The target is a bacterial GIY-YIG domain-containing protein.

Target sequence: MLMAFYVYIMANRRNGTLYIGSTDDLARRVFEHQSQVRGFTAKYGCTMLVWFERHETRESALIRERRLKEWLRSWKLMLIEESNPDWRDLGSDFLG

Starting antibody Fv, numbered sequentially along each chain: VH: EVQLVESGGGLVQPGGSLRLSCAASGFTDGDYIEVWVRQAPGKGLEWVAFIFGGGTTIYYADTMKGRFTISRDNSKNTLYLQMNSLRAEDTAVYYCTRNDLLDEPKTVWGQGTLVTVSS VL: DIQMTQSPSSLSASVGDRVTITCSASSSVDAQYWYQQKPGKSPKPWIYRDGTLSSGVPSRFSGSGSGTDFTLTISSLQPEDFATYYCQHIEKYIITFGQGTKVEIK

The predicted pose of the binder on its target:
């Protein structure tokens, strides 16, 4: 259990612009998104962590990330709302 | 090989009830969307009900609300459609479909099961 | 609700003809797809949202369009293309099918 990989979704607001990524250090990556001055999340203000999923291997996380990026937007929204119906910033729970 | 098999269709009188089953096999674990779609003889396709997250998210077409219930038994990997207060206009072939969200757009369709509502 | 208008309802054409089927939505859609259905069979995915052909679909088929207006084209109609074609659009959990276009070979 020392190595964990995450697939995650950042958003700018409820039903807003979404960013999908994967990482081996979720807290650091979320902080980077919140601190960036350039790039997609800076341009659209995607600073809320609204969904994430733990994976045992890098390959599993990469496959999942790739597939999620191909999903219809409406299915990504359903995925978020299943576990996070209020669109809470999940990052504030472990960053704060 | 992935497969969906519908069953439970048949002849029923108006006002009657029927439960359709859709057994899934060969699918890997993961997220999926399952949908019932029907087709009246000589007519087009009409979605009936939508289920996601193994049953946590469920929606119905407006014309089906209150009479039809979608559900699933996760231990049997089987989808159900409970149809109550059946009417002649519910006569159709009923298909189950599944999208195993790992490989869009690979939607799998069953062979369909015929429901005939007639006096 | 989004209204879908598929045109024509049916057509007859000769082998080798170019065939075009259109599908118009009353407002922009999240995704749009095409299905082929032969008599007595389940519908098959045929063309999906970016114009990509499903596995096994011949290259004479193409899909194009965006927003509200979409087309399916068969560049040179073959006898095995006799079928009904449905457009489908998806907006969140709302799934709408066009009424279908029956293609008959003269």
């Amino acid at each position: 259990m020392l190595m964990a990989f995450y697939v995650y979704i950042m958003a700018n607001r409820r039903n807003g612009t979404l960013y999908i990524g994967s990482t081996d250090d979720l807290a650091r990556r979320v902080f980077e998104h919140q601190s960036q001055v350039r790039g997609f999340t800076a341009k659209y203000g995607c600073t809320m962590l609204v969904w994430f999923e733990r994976h045992e291997t890098r390959e599993s996380a990469l496959i999942r990330e790739r597939r999620l990026k191909e999903w219809l937007r409406s299915w990504k929204l359903m995925l978020i709302e299943e576990s996070n119906p209020d669109w809470r910033d999940l990052g504030s729970d472990f960053l704060g | 090989e992935v497969q969906l098999v519908e069953s439970g269709g048949g002849l029923v009188q108006p006002g009657g009830s029927l439960r359709l089953s859709c057994a899934a096999s060969g699918f890997t674990d993961g997220d999926y969307i399952e949908v019932w779609v029907r087709q009246a003889p000589g007519k087009g396709l009409e979605w009936v009900a939508f289920i996601f997250g193994g049953g946590t998210t469920i929606y119905y077409a407006d014309t089906m609300k209150g009479r039809f219930t979608i559900s699933r038994d996760n231990s049997k990997n089987t989808l159900y459609l409970q149809m109550n207060s059946l009417r002649a206009e519910d006569t159709a072939v009923y298909y189950c479909t599944r999208n195993d969200l790992l490989d869009e757009p690979k939607t799998v369709w069953g062979q369909g099961t015929l429901v005939t509502v007639s006096s | 609700d989004i209204q879908m208008t598929q045109s024509p309802s049916s057509l007859s054409a000769s082998v080798g003809d170019r065939v075009t089927i259109t599908c118009s939505a009353s407002s922009s859609v999240d995704a749009q797809y095409w299905y082929q259905q032969k008599p007595g069979k389940s519908p098959k995915p045929w063309i999906y949202r970016d114009g990509t052909l499903s596995s096994g679909v011949p290259s004479r088929f193409s899909g194009s369009g965006s927003g509200t207006d979409f087309t399916l084209t068969i560049s040179s109609l073959q006898p095995e293309d006799f079928a009904t074609y449905y457009c489908q659009h998806i907006e969140k959990y709302i799934i709408t099918f066009g009424q279908g276009t029956k293609v008959e070979i003269k």

All structures and binding effects described here are computed predictions, not experimental measurements.

## Round 1

The model suggests that heavy Asp31→Glu with light Tyr33→Gly leaves affinity for the target lower than that of the starting design. The first edit lengthens an acidic side chain in CDR-H1, and the second removes an aromatic ring from CDR-L1. Neither design docks reliably, so contacts cannot explain the loss.

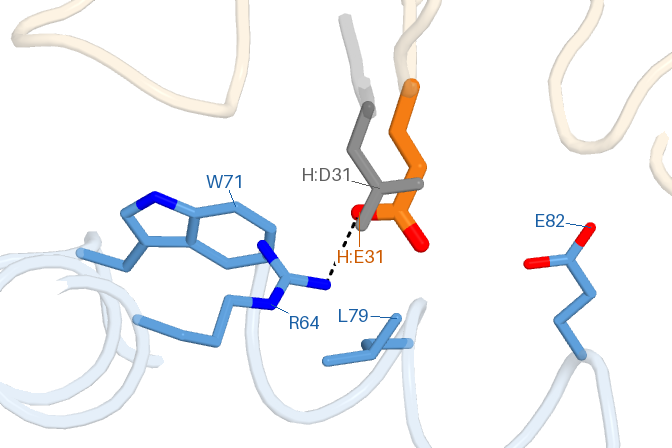
Heavy Asp31→Glu with target Arg64, Trp71, Leu79 and Glu82; in close-ups the old side chain is gray, the new one orange and target residues blue. The close-ups each come from a single predicted structure, whose polar contacts are dashed; the discussion ignores those that don't recur across predictions.

## Round 2

The predicted effect of light Ala31→Leu is to weaken binding. This CDR-L1 position gains hydrophobic bulk, but with the binder's placement uncertain before and after, the cause is unclear.

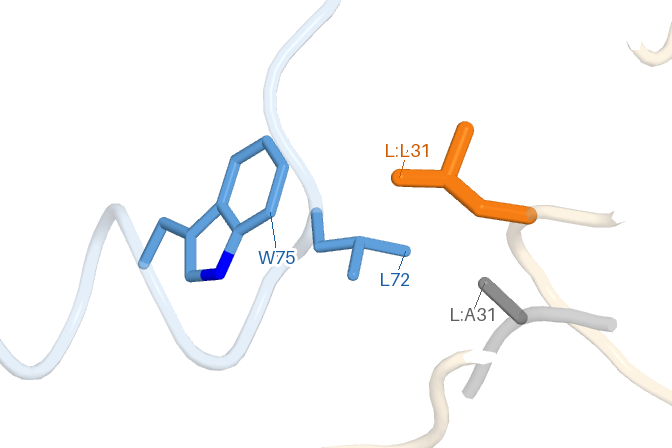
Light Ala31→Leu with target Leu72 and Trp75.

## Round 3

When heavy Asp31→Glu and heavy Glu104→Phe are introduced, the modelled complex is weaker. The second edit trades a CDR-H3 charge for an aromatic ring, and again no dependable binding mode emerges. Glu31 has now appeared in two unfavorable pairs, but never alone.

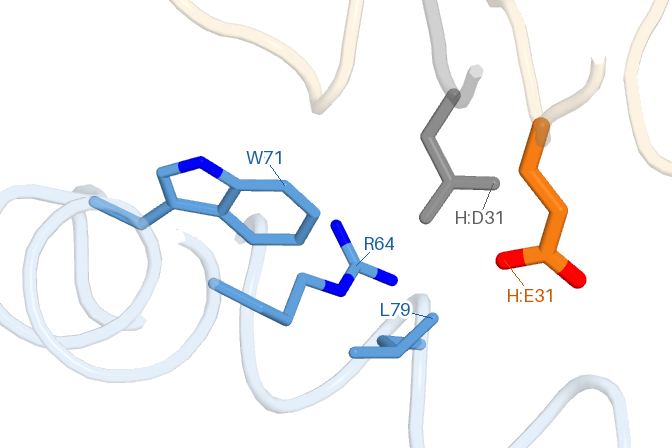
Heavy Asp31→Glu with target Arg64, Trp71 and Leu79.

## Round 4

When light Tyr33→Ile and light Ile90→Met are applied, predicted binding stays about the same. These hydrophobic replacements in CDR-L1 and CDR-L3 leave the docking unresolved, and the starting sequence remains the best design so far.

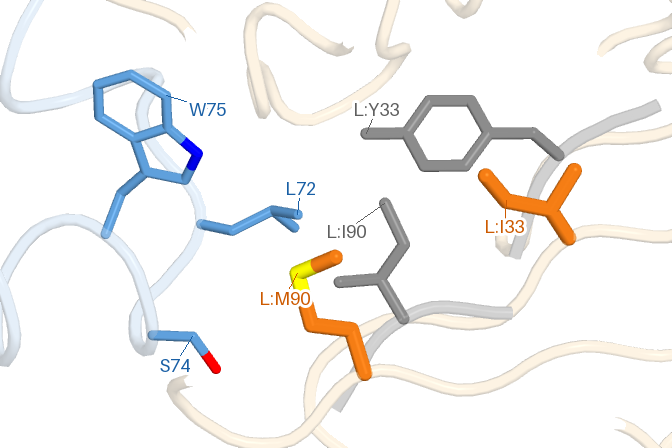
Light Tyr33→Ile and Ile90→Met with target Leu72, Ser74 and Trp75.

## Round 5

The model suggests that light Asp30→Glu raises affinity, and the edit is carried forward. The binder now has a well-defined position. In CDR-L1, Glu30 lies against target Leu72, Arg73 and Ser74, hydrogen bonding to the backbone of the latter two and to the Ser74 side chain. The charge is unchanged, so the extra methylene probably lets the carboxylate reach these donors at the start of a target helix.

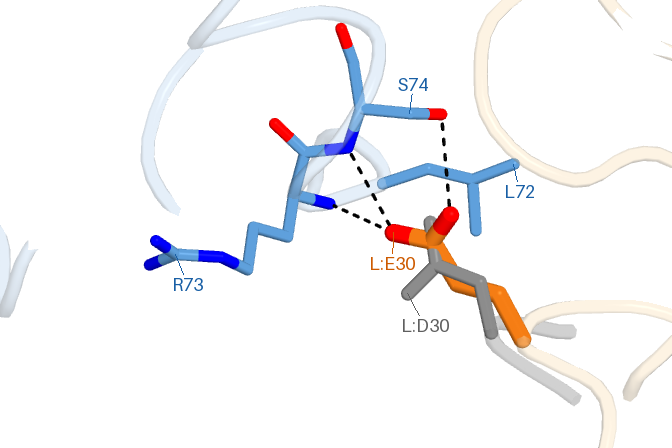
Light Asp30→Glu with target Leu72, Arg73 and Ser74.

## Round 6

What heavy Phe52→Tyr does to binding, as computed, is weaken it. In the best design so far, this CDR-H2 ring rests on target Met78, Leu79 and Glu82; with tyrosine, the docking becomes uncertain. The added hydroxyl may be hard to accommodate on this largely nonpolar patch.

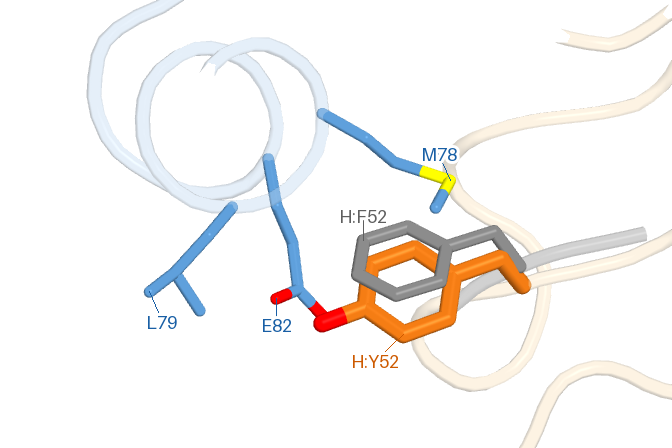
Heavy Phe52→Tyr with target Met78, Leu79 and Glu82.

## Round 7

When heavy Asp31→Gly is introduced, the predicted complex is weaker. Asp31 forms a salt bridge with target Arg64 and touches target Trp71, whereas the glycine variant cannot be placed reliably. Losing those contacts, or loosening CDR-H1, could account for the decline.

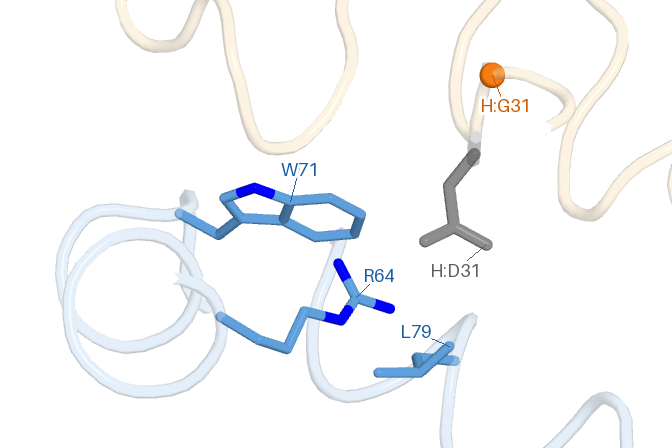
Heavy Asp31→Gly with target Arg64, Trp71 and Leu79.

## Round 8

When light Arg49→Pro is applied, contact with the target is expected to weaken. From CDR-L2, Arg49 hydrogen bonds to the backbone of target Glu70 and leans on target Leu72. Proline can donate no hydrogen bond and constrains the backbone, which may be why the variant loses its defined binding mode.

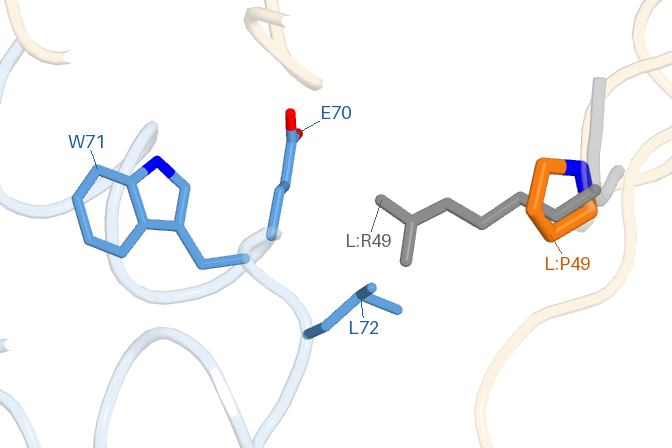
Light Arg49→Pro with target Glu70, Trp71 and Leu72.

## Round 9

The model suggests that heavy Pro105→Met lowers affinity. Pro105 makes no consistent target contact, yet the docking becomes unreliable without it. Contacts do not explain this, though the proline may help shape CDR-H3.

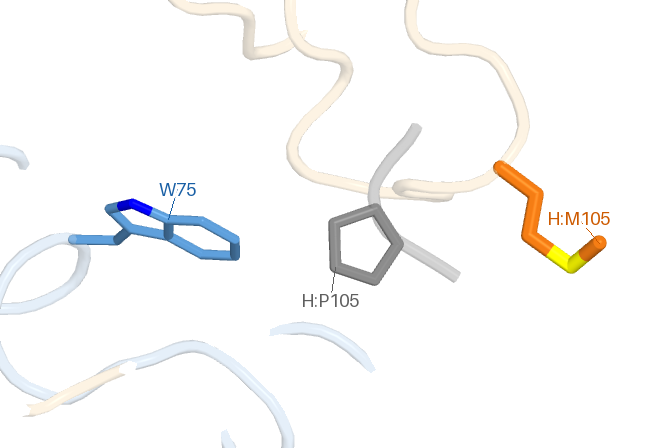
Heavy Pro105→Met with target Trp75, the variant laid onto the earlier design's pose.

## Round 10

Heavy Asp103→Glu is predicted to leave binding essentially as it is, and is not kept. Either residue places a negative charge from CDR-H3 near target Glu70, so the longer side chain presumably does nothing to relieve the repulsion.

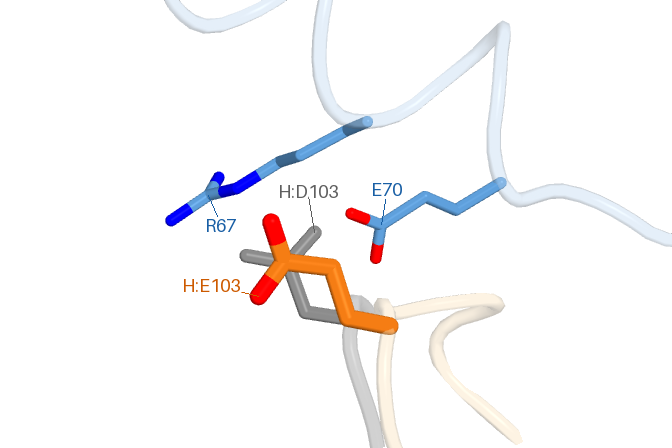
Heavy Asp103→Glu with target Arg67 and Glu70.

## Round 11

When light Ile90→Tyr is introduced, the modelled complex is much tighter, making this the best design so far. Ile90 has no lasting contact with the target, but Tyr90 reaches from CDR-L3 to target Leu72 and Trp75 and hydrogen bonds to target Ser74. A ring tipped with a hydroxyl seems well matched to hydrophobic residues flanking a serine. Nearby, light Tyr93 gains contact with Ser74, while the backbone of light Lys92 gives up its hydrogen bond to it.

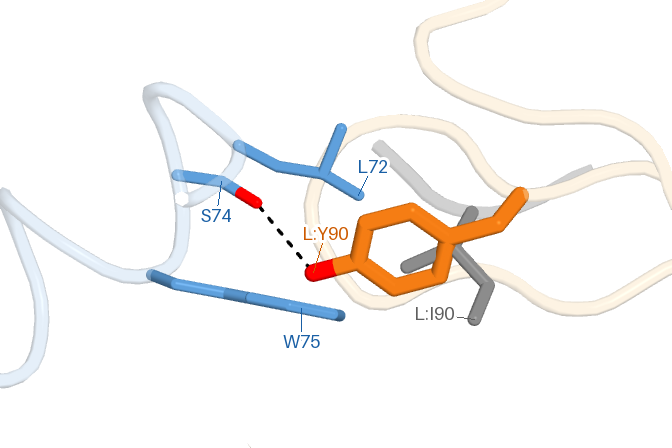
Light Ile90→Tyr with target Leu72, Ser74 and Trp75.

## Round 12

When heavy Asn99→Thr and light Glu91→Gly are applied, predicted binding weakens. Heavy position 99, in CDR-H3, loses a faint contact with target Trp75, and light position 91, in CDR-L3, gains one with target Ser74.

The larger shifts lie elsewhere. Light Tyr90 loses its hydrogen bond to Ser74, light Arg49 leaves target Leu72, and heavy Leu102 leaves target Arg67. New contacts from heavy Thr56, heavy Pro105 and light Glu30 apparently do not compensate. The two edits' effects cannot be separated.

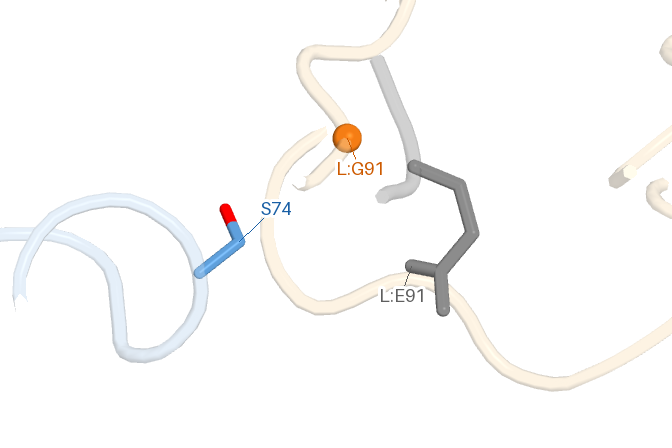
Light Glu91→Gly with target Ser74.

## Round 13

The model suggests that heavy Gly55→Leu leaves affinity lower than before. Leucine gives this CDR-H2 position a new contact with target Glu82, but heavy Ile33 and light Tyr93 both part from target Met78, and Tyr93 also from target Ser74. The added bulk may push the binder off more useful contacts.

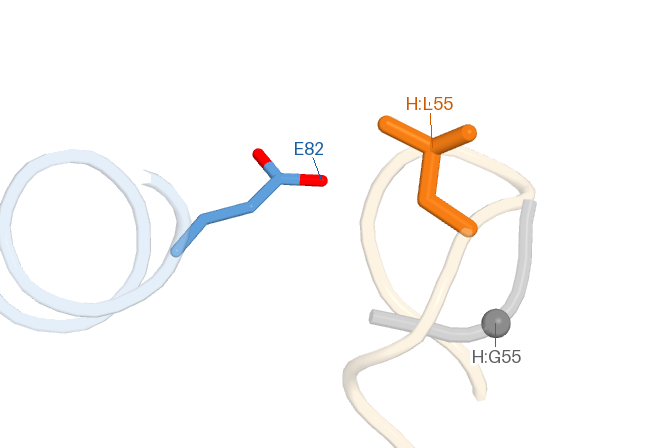
Heavy Gly55→Leu with target Glu82, the old binder laid onto the new pose.

## Round 14

What heavy Ile33→Leu and heavy Leu102→Trp together do to predicted binding is strengthen it, and both are carried forward. In CDR-H3, Leu102 meets only target Arg67, whereas Trp102 spreads across target Arg64, Arg67, Leu68 and Trp71 and makes a backbone hydrogen bond to Arg67. In CDR-H1, Ile33 contacts target Trp75 and Met78, but Leu33 only grazes Met78.

Light Arg49 also gains contact with Trp75, and light Tyr90 with target Ser74, while heavy Asp31 loses its Arg64 salt bridge and its contact with Trp71. The broad indole plausibly suits this surface of long arginine side chains and hydrophobic residues, but neither edit is tested alone.

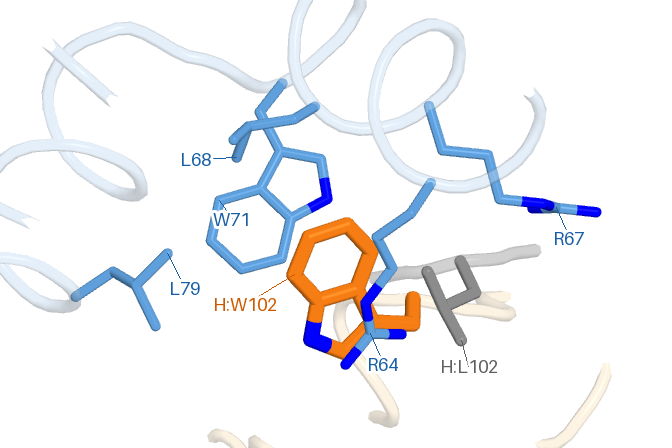
Heavy Leu102→Trp with target Arg64, Arg67, Leu68, Trp71 and Leu79.

## Round 15

When light Lys92→His is introduced, the computed complex is much weaker. Lys92 has no persistent target contact, and histidine only brushes target Ser74. However, light Tyr90 loses its hydrogen bond to Ser74 and heavy Thr56 separates from target Glu82, suggesting that this CDR-L3 edit acts indirectly. Heavy Asp31 regains its salt bridge and light Glu30 a hydrogen bond to the backbone of target Arg73, evidently without making up the difference.

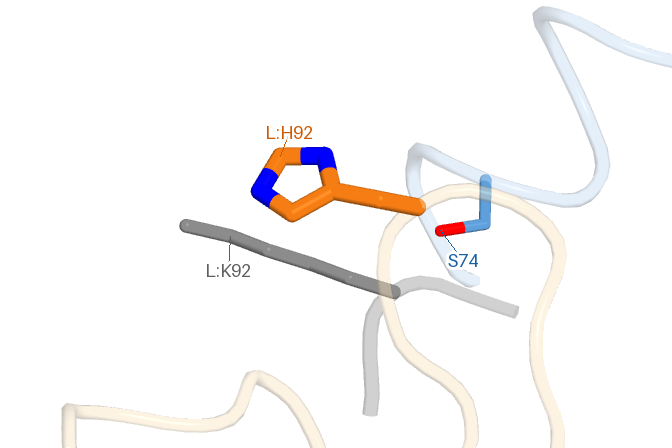
Light Lys92→His with target Ser74.

## Round 16

When heavy Asp103→Tyr and light Glu91→Gly are applied, contact with the target is expected to weaken greatly. Tyr103 loses the aspartate's marginal contact with target Arg67, and Gly91 again just skims target Ser74. Heavy Trp102 shifts from target Leu68 and Trp71 toward target Ile63, heavy Thr56 leaves target Glu82, and the heavy Asp31 salt bridge returns. Displacement of the tryptophan may explain the loss, though it cannot be assigned to either edit.

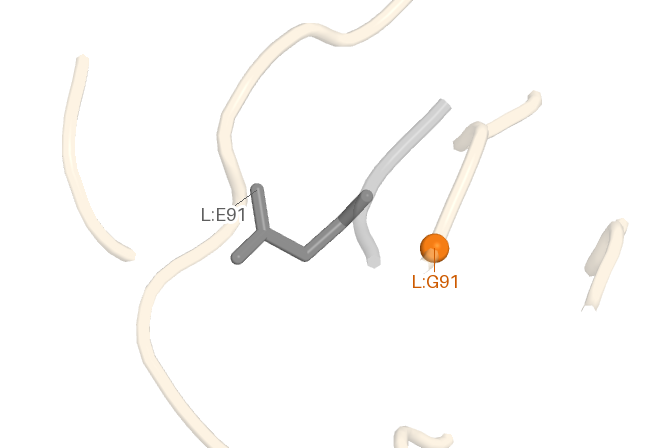
Light Glu91→Gly, with no target residue close enough to be drawn.

## Round 17

The model suggests that light Glu30→Asp, which reverses round 5, leaves affinity far lower. The shorter side chain loses the hydrogen bond to target Ser74 and scarcely reaches target Leu72, supporting the inference that length matters here. Heavy Trp102 again trades target Leu68 and Trp71 for target Ile63, and heavy Phe52 loses target Glu82. Heavy Asp31 recovers its contacts with target Arg64 and Trp71.

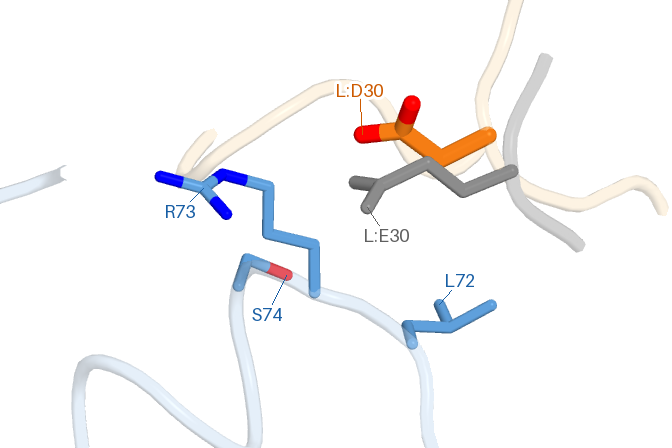
Light Glu30→Asp with target Leu72, Arg73 and Ser74.

## Final design and target preferences

The best design overall comes from round 14 and carries light Asp30→Glu, light Ile90→Tyr, heavy Ile33→Leu and heavy Leu102→Trp. It has a confidently modelled interface and is predicted to bind far better than the start.

Final sequence: VH: EVQLVESGGGLVQPGGSLRLSCAASGFTDGDYLEVWVRQAPGKGLEWVAFIFGGGTTIYYADTMKGRFTISRDNSKNTLYLQMNSLRAEDTAVYYCTRNDLWDEPKTVWGQGTLVTVSS VL: DIQMTQSPSSLSASVGDRVTITCSASSSVEAQYWYQQKPGKSPKPWIYRDGTLSSGVPSRFSGSGSGTDFTLTISSLQPEDFATYYCQHYEKYIITFGQGTKVEIK

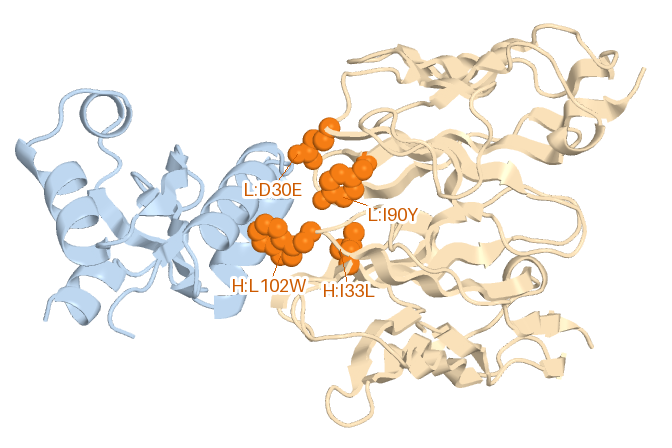
The whole final complex, with the target pale blue, the binder pale orange and side chains that differ from the start as orange spheres.

The predictions favor a light chain that grips target Leu72, Ser74 and Trp75. This calls for glutamate's reach at light 30 and tyrosine's ring and hydroxyl at light 90, both hydrogen bonding to Ser74, with light Arg49 bonding to the backbone of target Glu70.

On the heavy chain, they favor a large aromatic at 102, tested only alongside Leu33, covering target Arg64, Arg67, Leu68 and Trp71. Heavy Leu101 and Glu104 add contact with Trp75. The target patch of Met78, Leu79 and Glu82 suits the nonpolar ring of heavy Phe52, supported by heavy Phe50, Thr56 and Thr57.

The predictions disfavor shortening light Glu30, proline at light 49, a hydroxyl on heavy Phe52, glycine at heavy 31 and leucine at heavy 55. They also caution against replacing heavy Pro105 or light Lys92, which appear to matter without steady target contact. The salt bridge from heavy Asp31 to target Arg64 seems a poor thing to pursue at the expense of other contacts: it reappears in three variants with much weaker predicted binding, while the best design does without it and even tolerates Asp31 near the like charge of target Glu82.